The surface covered by this binder was a patch of helices and loops, mixing hydrophobic and charged side chains, on a host attachment protein from Paracoccaceae.

The target sequence, possibly one domain of the protein: MSGLFRGTWIVVACPDGAMILENAGCMRNPDLRLIDRMDAPDTPRPEGWATLPEVTDRSRLATTALAAQLVGRLAREAARGRAERLVLAAPTPLLDAIRARLDEELRARVVLALPKTLTRQPLGKIVTEVNAALGQAA

The starting binder, a 117-residue nanobody: EVQLVESGGGLVQPGRSLTLSCAASGFSFSFSALGWYRQAPGKQRELVAAIFEGRAKYADSVKGRFTISRDNAKNSIYLQMNSLRPEDTALYYCAAIELAEIVREYWGQGTQVTVSS

Backbone model:
């Protein structure tokens, strides 16, 4: 059974940052509330690493760093008994980076992985997109 | 505890080959950028080769002669050095950037490579 149940967490992310949202409403009347907002982290540039492909491709490094930060936050929340159901929405490279870092417990909590950038959309549009994708997965 | 342990250095004649190895432990090897650096006497440390997510980059001076590779199952990184020249003489370091929630940098102690007749 798929749906945007009460307590479902929605992570929307792009290379610039992420929002973590929770549905505080019910499935028929969702009410997304902001749990946290994250900016892409300042990745340290160790001396001598400035010429690595990852440094010259700042988008890939930022994607990897943000994914690590997001998964660390989700793991801490899961350890506190939160984030029981997860929806992930991000562009494919970032989505893949996030999914690769999930441990078995967190991976089991993901009910939808949507390869779309929704970070700049109104909350109502995010609900619409997530519900549409959950309906198609049925 | 994090460890990066290089091996395989030594004295070799010009034109010969040498393989450096680096055994890693204590960090998220699979999610790290990995590389080999070298420092010759009186010179600054320079990148020799780096690998991240299956992509490799080489210093111009070693392209076509050196090959970096990684084995995630053994938590190891390698540098195959062919057609060695006296100019390749240096202390070679294994290095990693762990791309975890806190980004950390790790360095080995280095292994000496000397190319001489």
């Amino acid at each position: 059974m798929s749906g945007l149940f009460r307590g479902t967490w929605i992570v929307v992310a792009c290379p610039d940052g992420a929002m973590i949202l929770e549905n505080a409403g019910c499935m028929r009347n969702p009410d997304l509330r902001l749990i946290d907002r994250m900016d892409a982290p300042d990745t340290p540039r160790p001396e001598g690493w400035a010429t690595l492909p990852e440094v010259t491709d700042r988008s890939r490094l930022a994607t990897t760093a943000l994914a690590a930060q997001l998964v660390g936050r989700l793991a801490r929340e899961a350890a506190r008994g939160r984030a029981e159901r997860l929806v992930l929405a991000a562009p494919t490279p970032l989505l893949d980076a996030i999914r690769a870092r999930l441990d078995e417990e967190l991976r089991a909590r993901v009910v939808l992985a949507l390869p779309k950038t929704l970070t700049r959309q109104p909350l109502g549009k995010i609900v619409t997109e997530v519900n549409a994708a959950l309906g198609q997965a049925a | 505890e994090v460890q990066l342990v290089e091996s395989g250095g030594g004295l070799v004649q010009p034109g010969r080959s040498l393989t450096l190895s680096c055994a890693a432990s204590g960090f998220s090897f699979s999610f790290s950028a990995l590389g080999w650096y070298r420092q010759a006497p009186g010179k600054q440390r320079e990148l020799v080769a780096a690998i991240f997510e299956g992509r490799a980059k080489y210093a111009d001076s070693v392209k076509g002669r050196f090959t970096i590779s990684r084995d995630n199952a053994k938590n190891s990184i390698y540098l195959q050095m062919n057609s060695l020249r006296p100019e390749d003489t240096a202390l070679y370091y294994c290095a990693a950037i762990e791309l975890a929630e806190i980004v950390r940098e790790y360095w080995g102690q280095g292994t000496q490579v000397t190319v001489s007749s």

All structures and outcomes here were predictions, with no affinity measurements behind them. Residues were numbered sequentially along each chain, not by an antibody scheme.

The first design made two changes in the binder's CDR3 loop, A100→W and E105→M. The starting nanobody had no reliable placement on the target, so its residues had no assignable contacts. The pair was predicted to weaken binding, and the placement stayed uncertain.

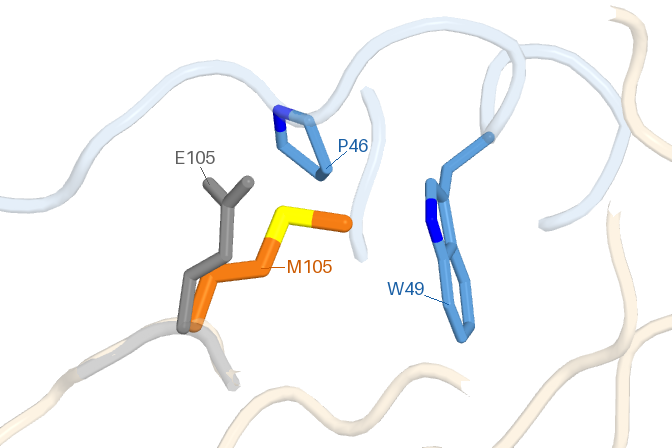
E105→M near target P46 and W49, with the old binder overlaid on the new pose (old side chain gray, new orange, target blue). Each close-up shows one of several predicted models, with close polar atoms joined by dashes; the text follows the consensus of the predictions, so the two can differ.

The next design, also built on the start, carried S28→T and F31→S in CDR1. It was inferior by the score, with no dependable structure to say why.

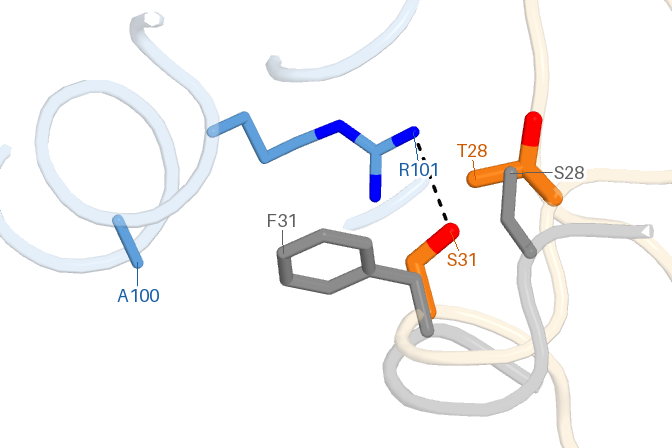
F31→S and S28→T, with target A100 and R101.

F31→N was then combined with G35→E in the same loop. These changes were predicted to be deleterious, and again no contacts could be trusted.

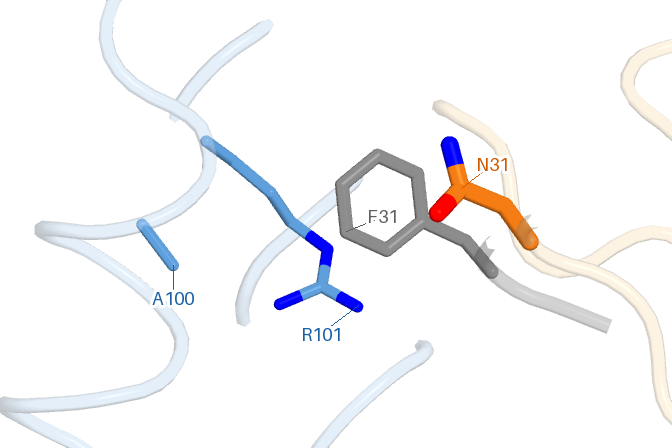
F31→N beside target A100 and R101.

F31→G, made alone, removed the side chain entirely. It was predicted to weaken binding. Even without a settled pose, this suggested that the phenylalanine contributed something, perhaps packing or loop stability.

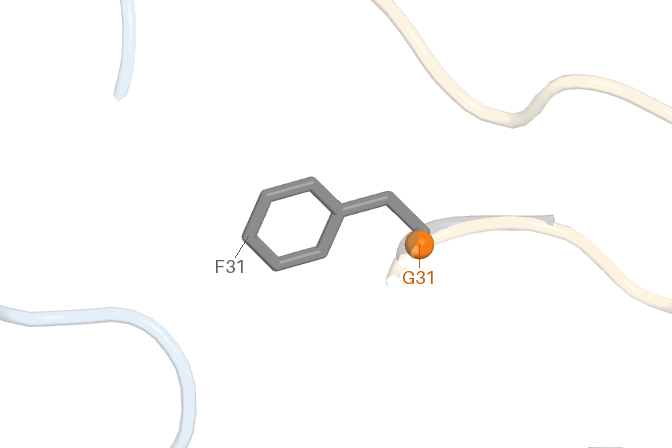
F31→G, with the old binder overlaid on the new pose.

In CDR2, R55→Y and K57→I replaced two positive charges with bulky neutral groups. The design was inferior to the start by the score, and its uncertain placement offered no explanation.

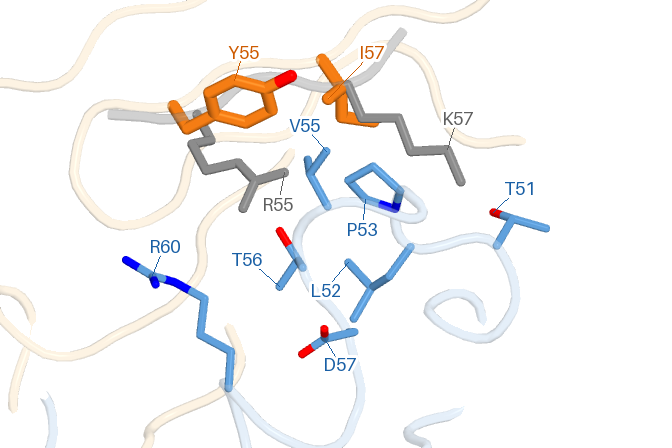
K57→I and R55→Y near target L52, V55 and R60.

S30→R in CDR1 came together with K57→G in CDR2. The modelled interface improved greatly, and this became the working design. The nanobody now had a defined pose, in which R30 grazed target A100 and G57 lay lightly against target L52, E54 and V55. Such slight contacts hardly explained the gain. Removing the lysine may have let CDR2 settle closer, but neither change was tested alone.

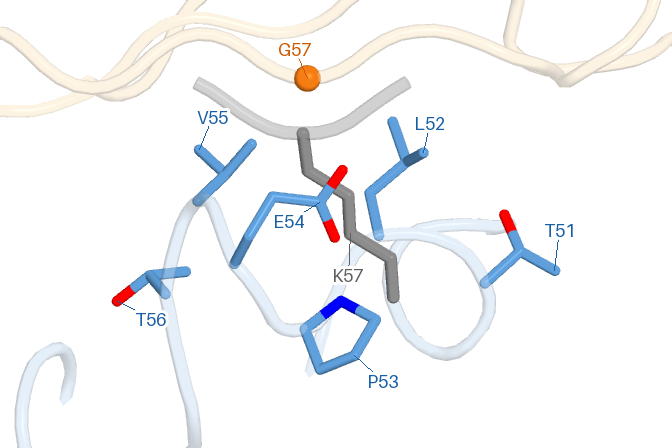
K57→G near target L52, E54 and V55.

E101→L replaced a CDR3 glutamate that rested against target Q69 and formed a salt bridge with target R76. It was predicted to be severely damaging. The defined pose disappeared, suggesting that this charge pair, which leucine cannot form, helped anchor the loop.

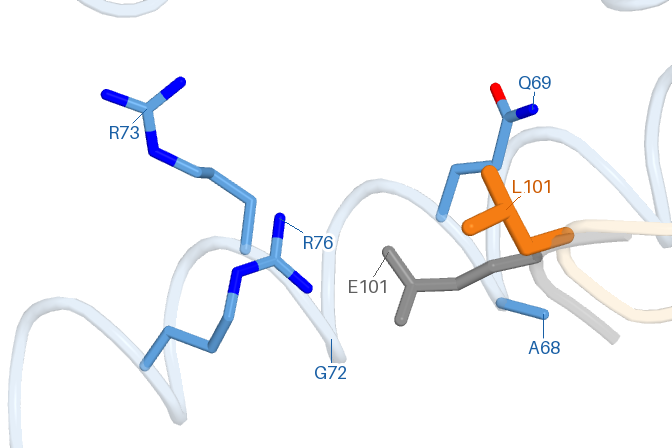
E101→L facing target A68, Q69 and R76.

F31→N and G57→S altered the ring lying on target A100 and R101 and the glycine beside target L52, E54 and V55. The modelled interface deteriorated sharply. Binder S57 gained packing and a hydrogen bond to target E54, but N31 only brushed target R101, which also lost its backbone hydrogen bond with binder L99. Those losses may have outweighed the gains, or serine may have suited the backbone poorly.

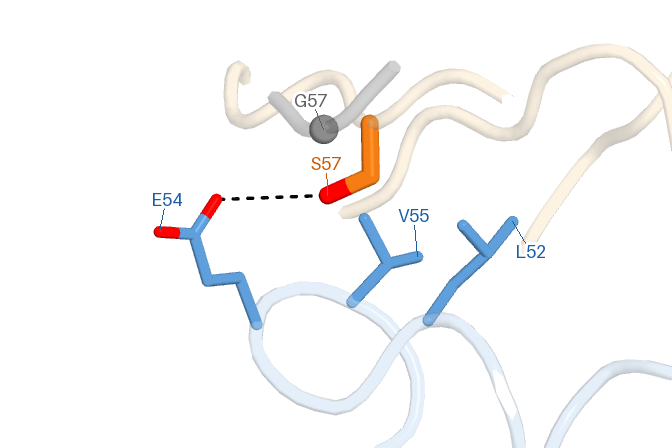
G57→S beside target L52, E54 and V55.

V103→P changed a CDR3 valine that contacted target T43. It was predicted to be beneficial and was kept. The proline lay against target P41, T43 and P44, and binder I97 gained contacts with target P44 and W49, although binder R45 lost a salt bridge to target E47. Proline's rigid ring probably held CDR3 in a shape that matched this target loop.

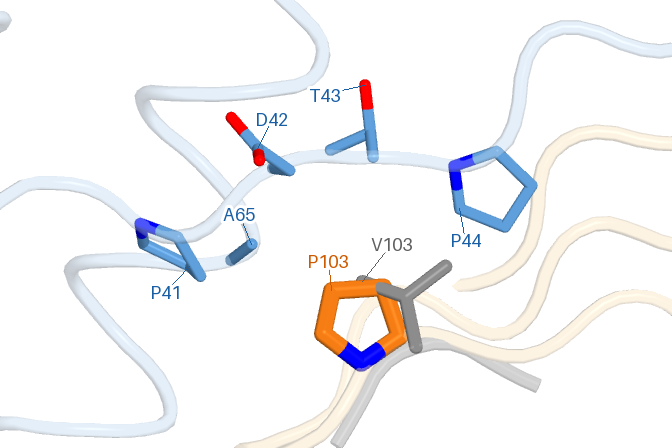
V103→P with target P41, T43 and P44.

F31→Y and A50→S each added a hydroxyl, one to the ring on target A100 and R101, the other to a CDR2 methyl on target W49 and V55. The pair was predicted to weaken binding greatly. Binder Y31 kept only target R101, while S50 retained both neighbours. Burying polar groups without hydrogen-bond partners could have been costly at either site.

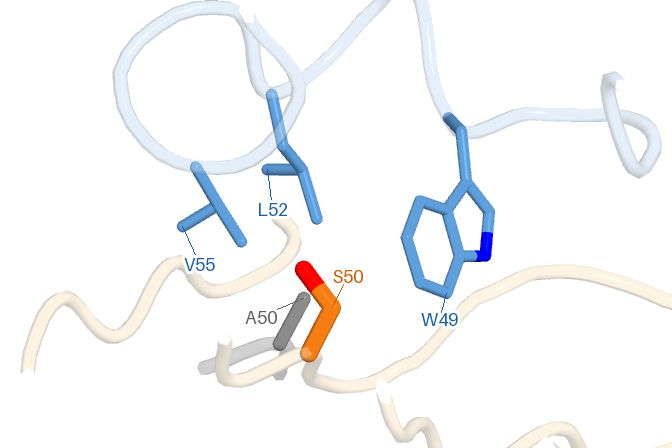
A50→S among target W49, L52 and V55.

F31→D replaced the same ring, while I97→W enlarged a CDR3 residue nestled against target P44, P46 and W49. The design was inferior by the score. Binder D31 formed a salt bridge with target R101 and W97 kept the isoleucine's partners, but P103 lost target P41 and T43, and L99 lost its backbone hydrogen bond. The larger side chain may have displaced CDR3.

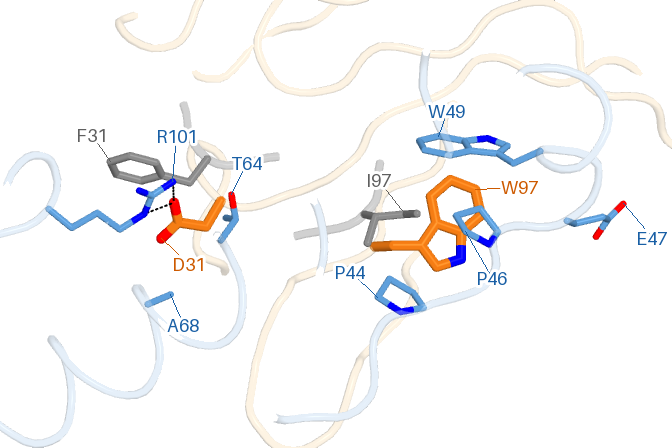
I97→W and F31→D, with target P44, P46, W49 and R101.

Y58→I and A100→E changed two lightly engaged binder residues, the tyrosine near target L52 and E54 and the alanine near target A65 and A68. The pair was predicted to be advantageous, and both entered the working design. Binder I58 only skimmed target L52, whereas E100 made a salt bridge with target R101. That bridge was a plausible cause, though the changes were not separated.

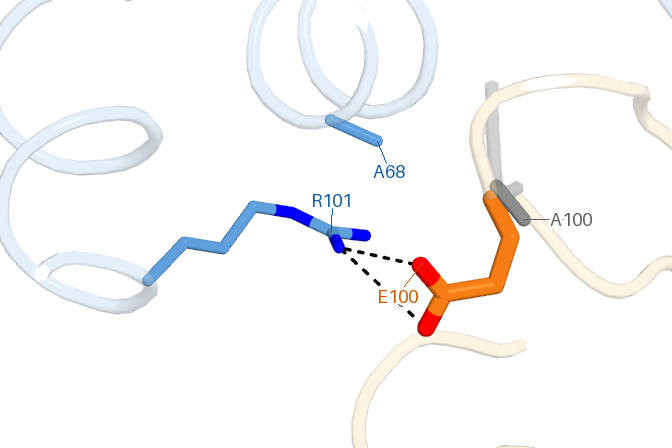
A100→E near target A68 and R101.

G57→A added a methyl beside target L52, E54 and V55, and P103→D replaced the proline on target P41, T43 and P44. Together they were predicted to be strongly deleterious. No reliable pose remained, perhaps because CDR2 was crowded, or because a charge displaced a snug nonpolar contact.

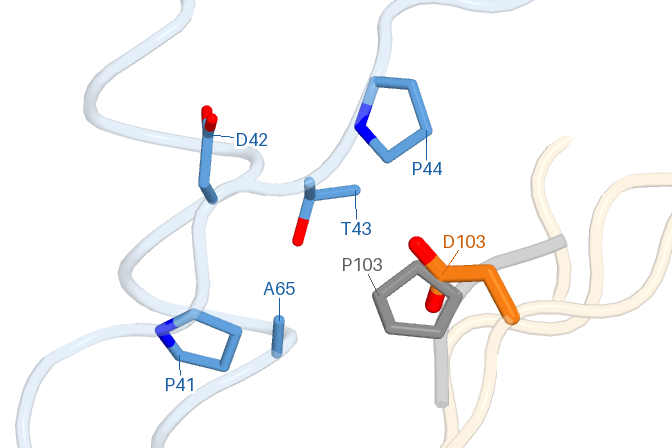
P103→D beside target P41, D42, T43 and P44.

A56→R lengthened a CDR2 residue that grazed target V55, and I97→L reshaped the side chain on target P44, P46 and W49. The modelled interface deteriorated. Binder R56 made only glancing contacts, and L97 kept just target P46. Leucine branches farther from the backbone than isoleucine and seemingly filled this space less well.

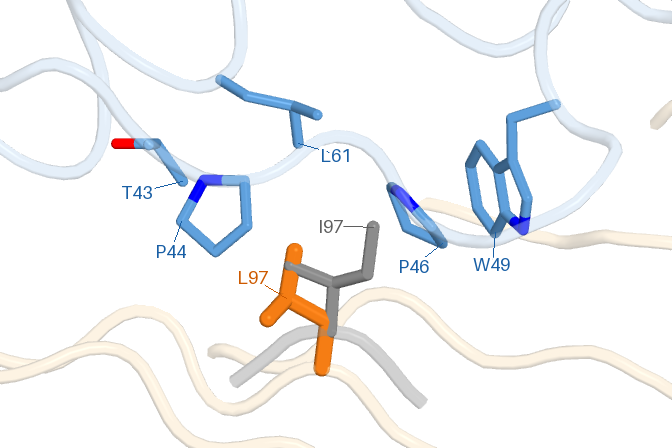
I97→L with target P44, P46 and W49.

L99→P changed a CDR3 leucine that touched target T43, L61 and T64 and shared a backbone hydrogen bond with target R101. It was predicted to weaken binding. Proline kept that bond and contacted target T64 and A65, but no longer reached T43 or L61, so leucine's length probably mattered.

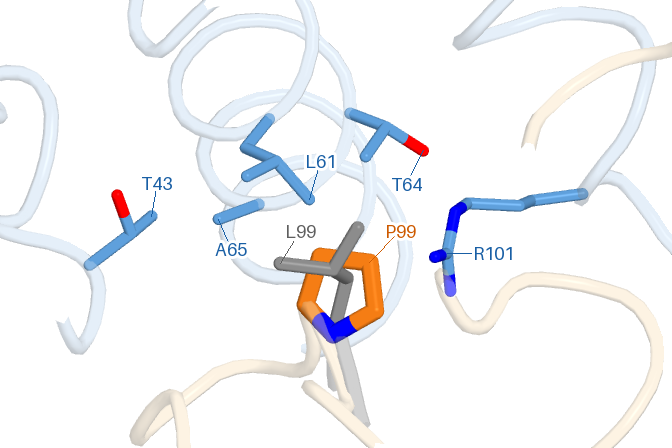
L99→P among target T43, L61, T64 and A65.

F31→R was paired with I97→L, altering the contacts with target A100 and R101 and with target P44, P46 and W49, respectively. The design was far inferior by the score. Binder L97 again kept only target P46, and R31 sat close to target R101, where repulsion between like charges likely added to the cost.

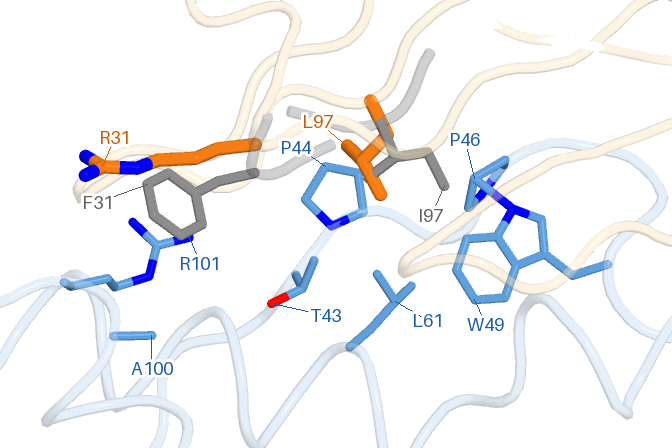
I97→L and F31→R, with target P44, P46, W49 and R101.

E100→A and P103→V restored two starting residues, replacing the bridge to target R101 and the proline on target P41, T43 and P44. This was predicted to be highly damaging. The alanine barely reached target A65 and A68, the valine missed target P41, and binder I97 slipped off target P44 and W49. The result supported the earlier readings of both positions.

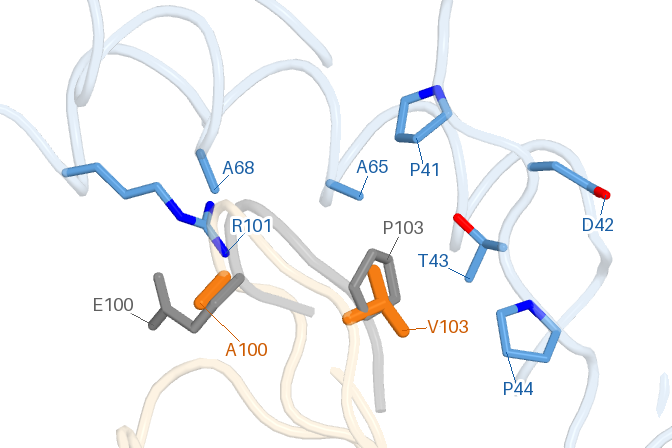
P103→V and E100→A, with target P41, T43, P44 and R101.

G57→N and E100→G changed the glycine near target L52, E54 and V55 and the glutamate paired with target R101. The modelled interface deteriorated greatly. Binder N57 leaned on target L52, but the salt bridge vanished and Y37, L99 and P103 each lost some packing. Lost charge pairing and added bulk in CDR2 could both have contributed.

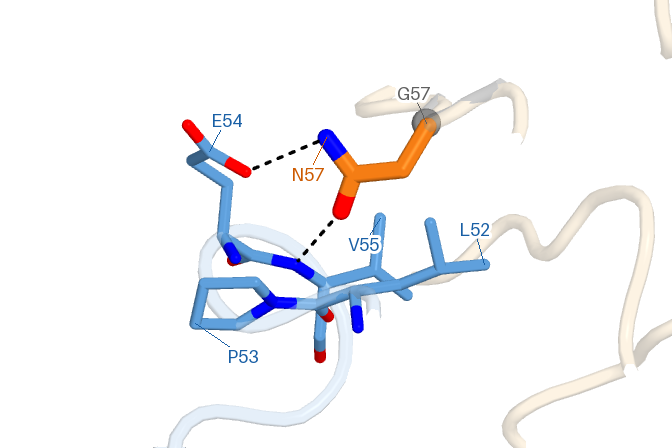
G57→N near target L52, E54 and V55.

The best design overall carried S30→R, K57→G, Y58→I, A100→E and V103→P. It had a confidently modelled interface and was far superior to the start by the score.

Its sequence: EVQLVESGGGLVQPGRSLTLSCAASGFSFRFSALGWYRQAPGKQRELVAAIFEGRAGIADSVKGRFTISRDNAKNSIYLQMNSLRPEDTALYYCAAIELEEIPREYWGQGTQVTVSS

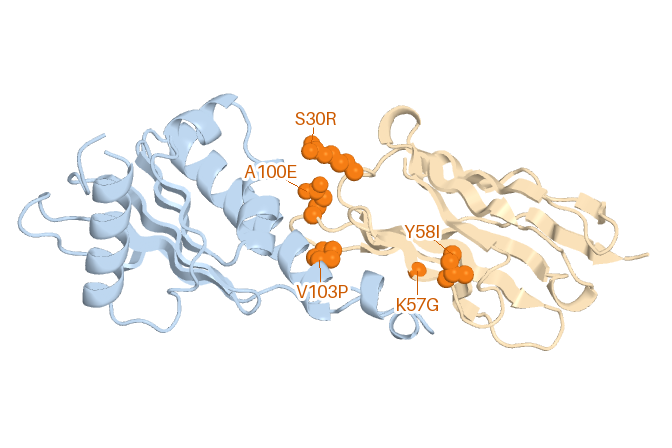
The final complex, with the target pale blue, the binder pale orange and side chains that differ from the start as orange spheres.

The predictions favored a closely fitted nonpolar centre. In CDR3, that meant isoleucine at 97 against target P44, P46 and W49, leucine at 99 reaching target L61, and proline at 103 on the target loop around T43. Binder A33, Y37 and L47 also surrounded target W49, and binder F52 covered target R60, L61 and T64, though these were never varied. Around that centre, the models favored acids facing the target's arginines: binder E101 with target R76, binder E100 with target R101, and the untested binder E53 with target R60.

They also favored phenylalanine at binder position 31 and glycine at 57, although most alternatives there came with a second change. Disfavored designs put a positive charge beside target R101, added hydroxyls at binder 31 and 50, reshaped binder 97 or 99, or removed the glutamate at binder 100 or 101. A new hydrogen bond or salt bridge did not by itself ensure stronger predicted binding when established contacts were lost along with it.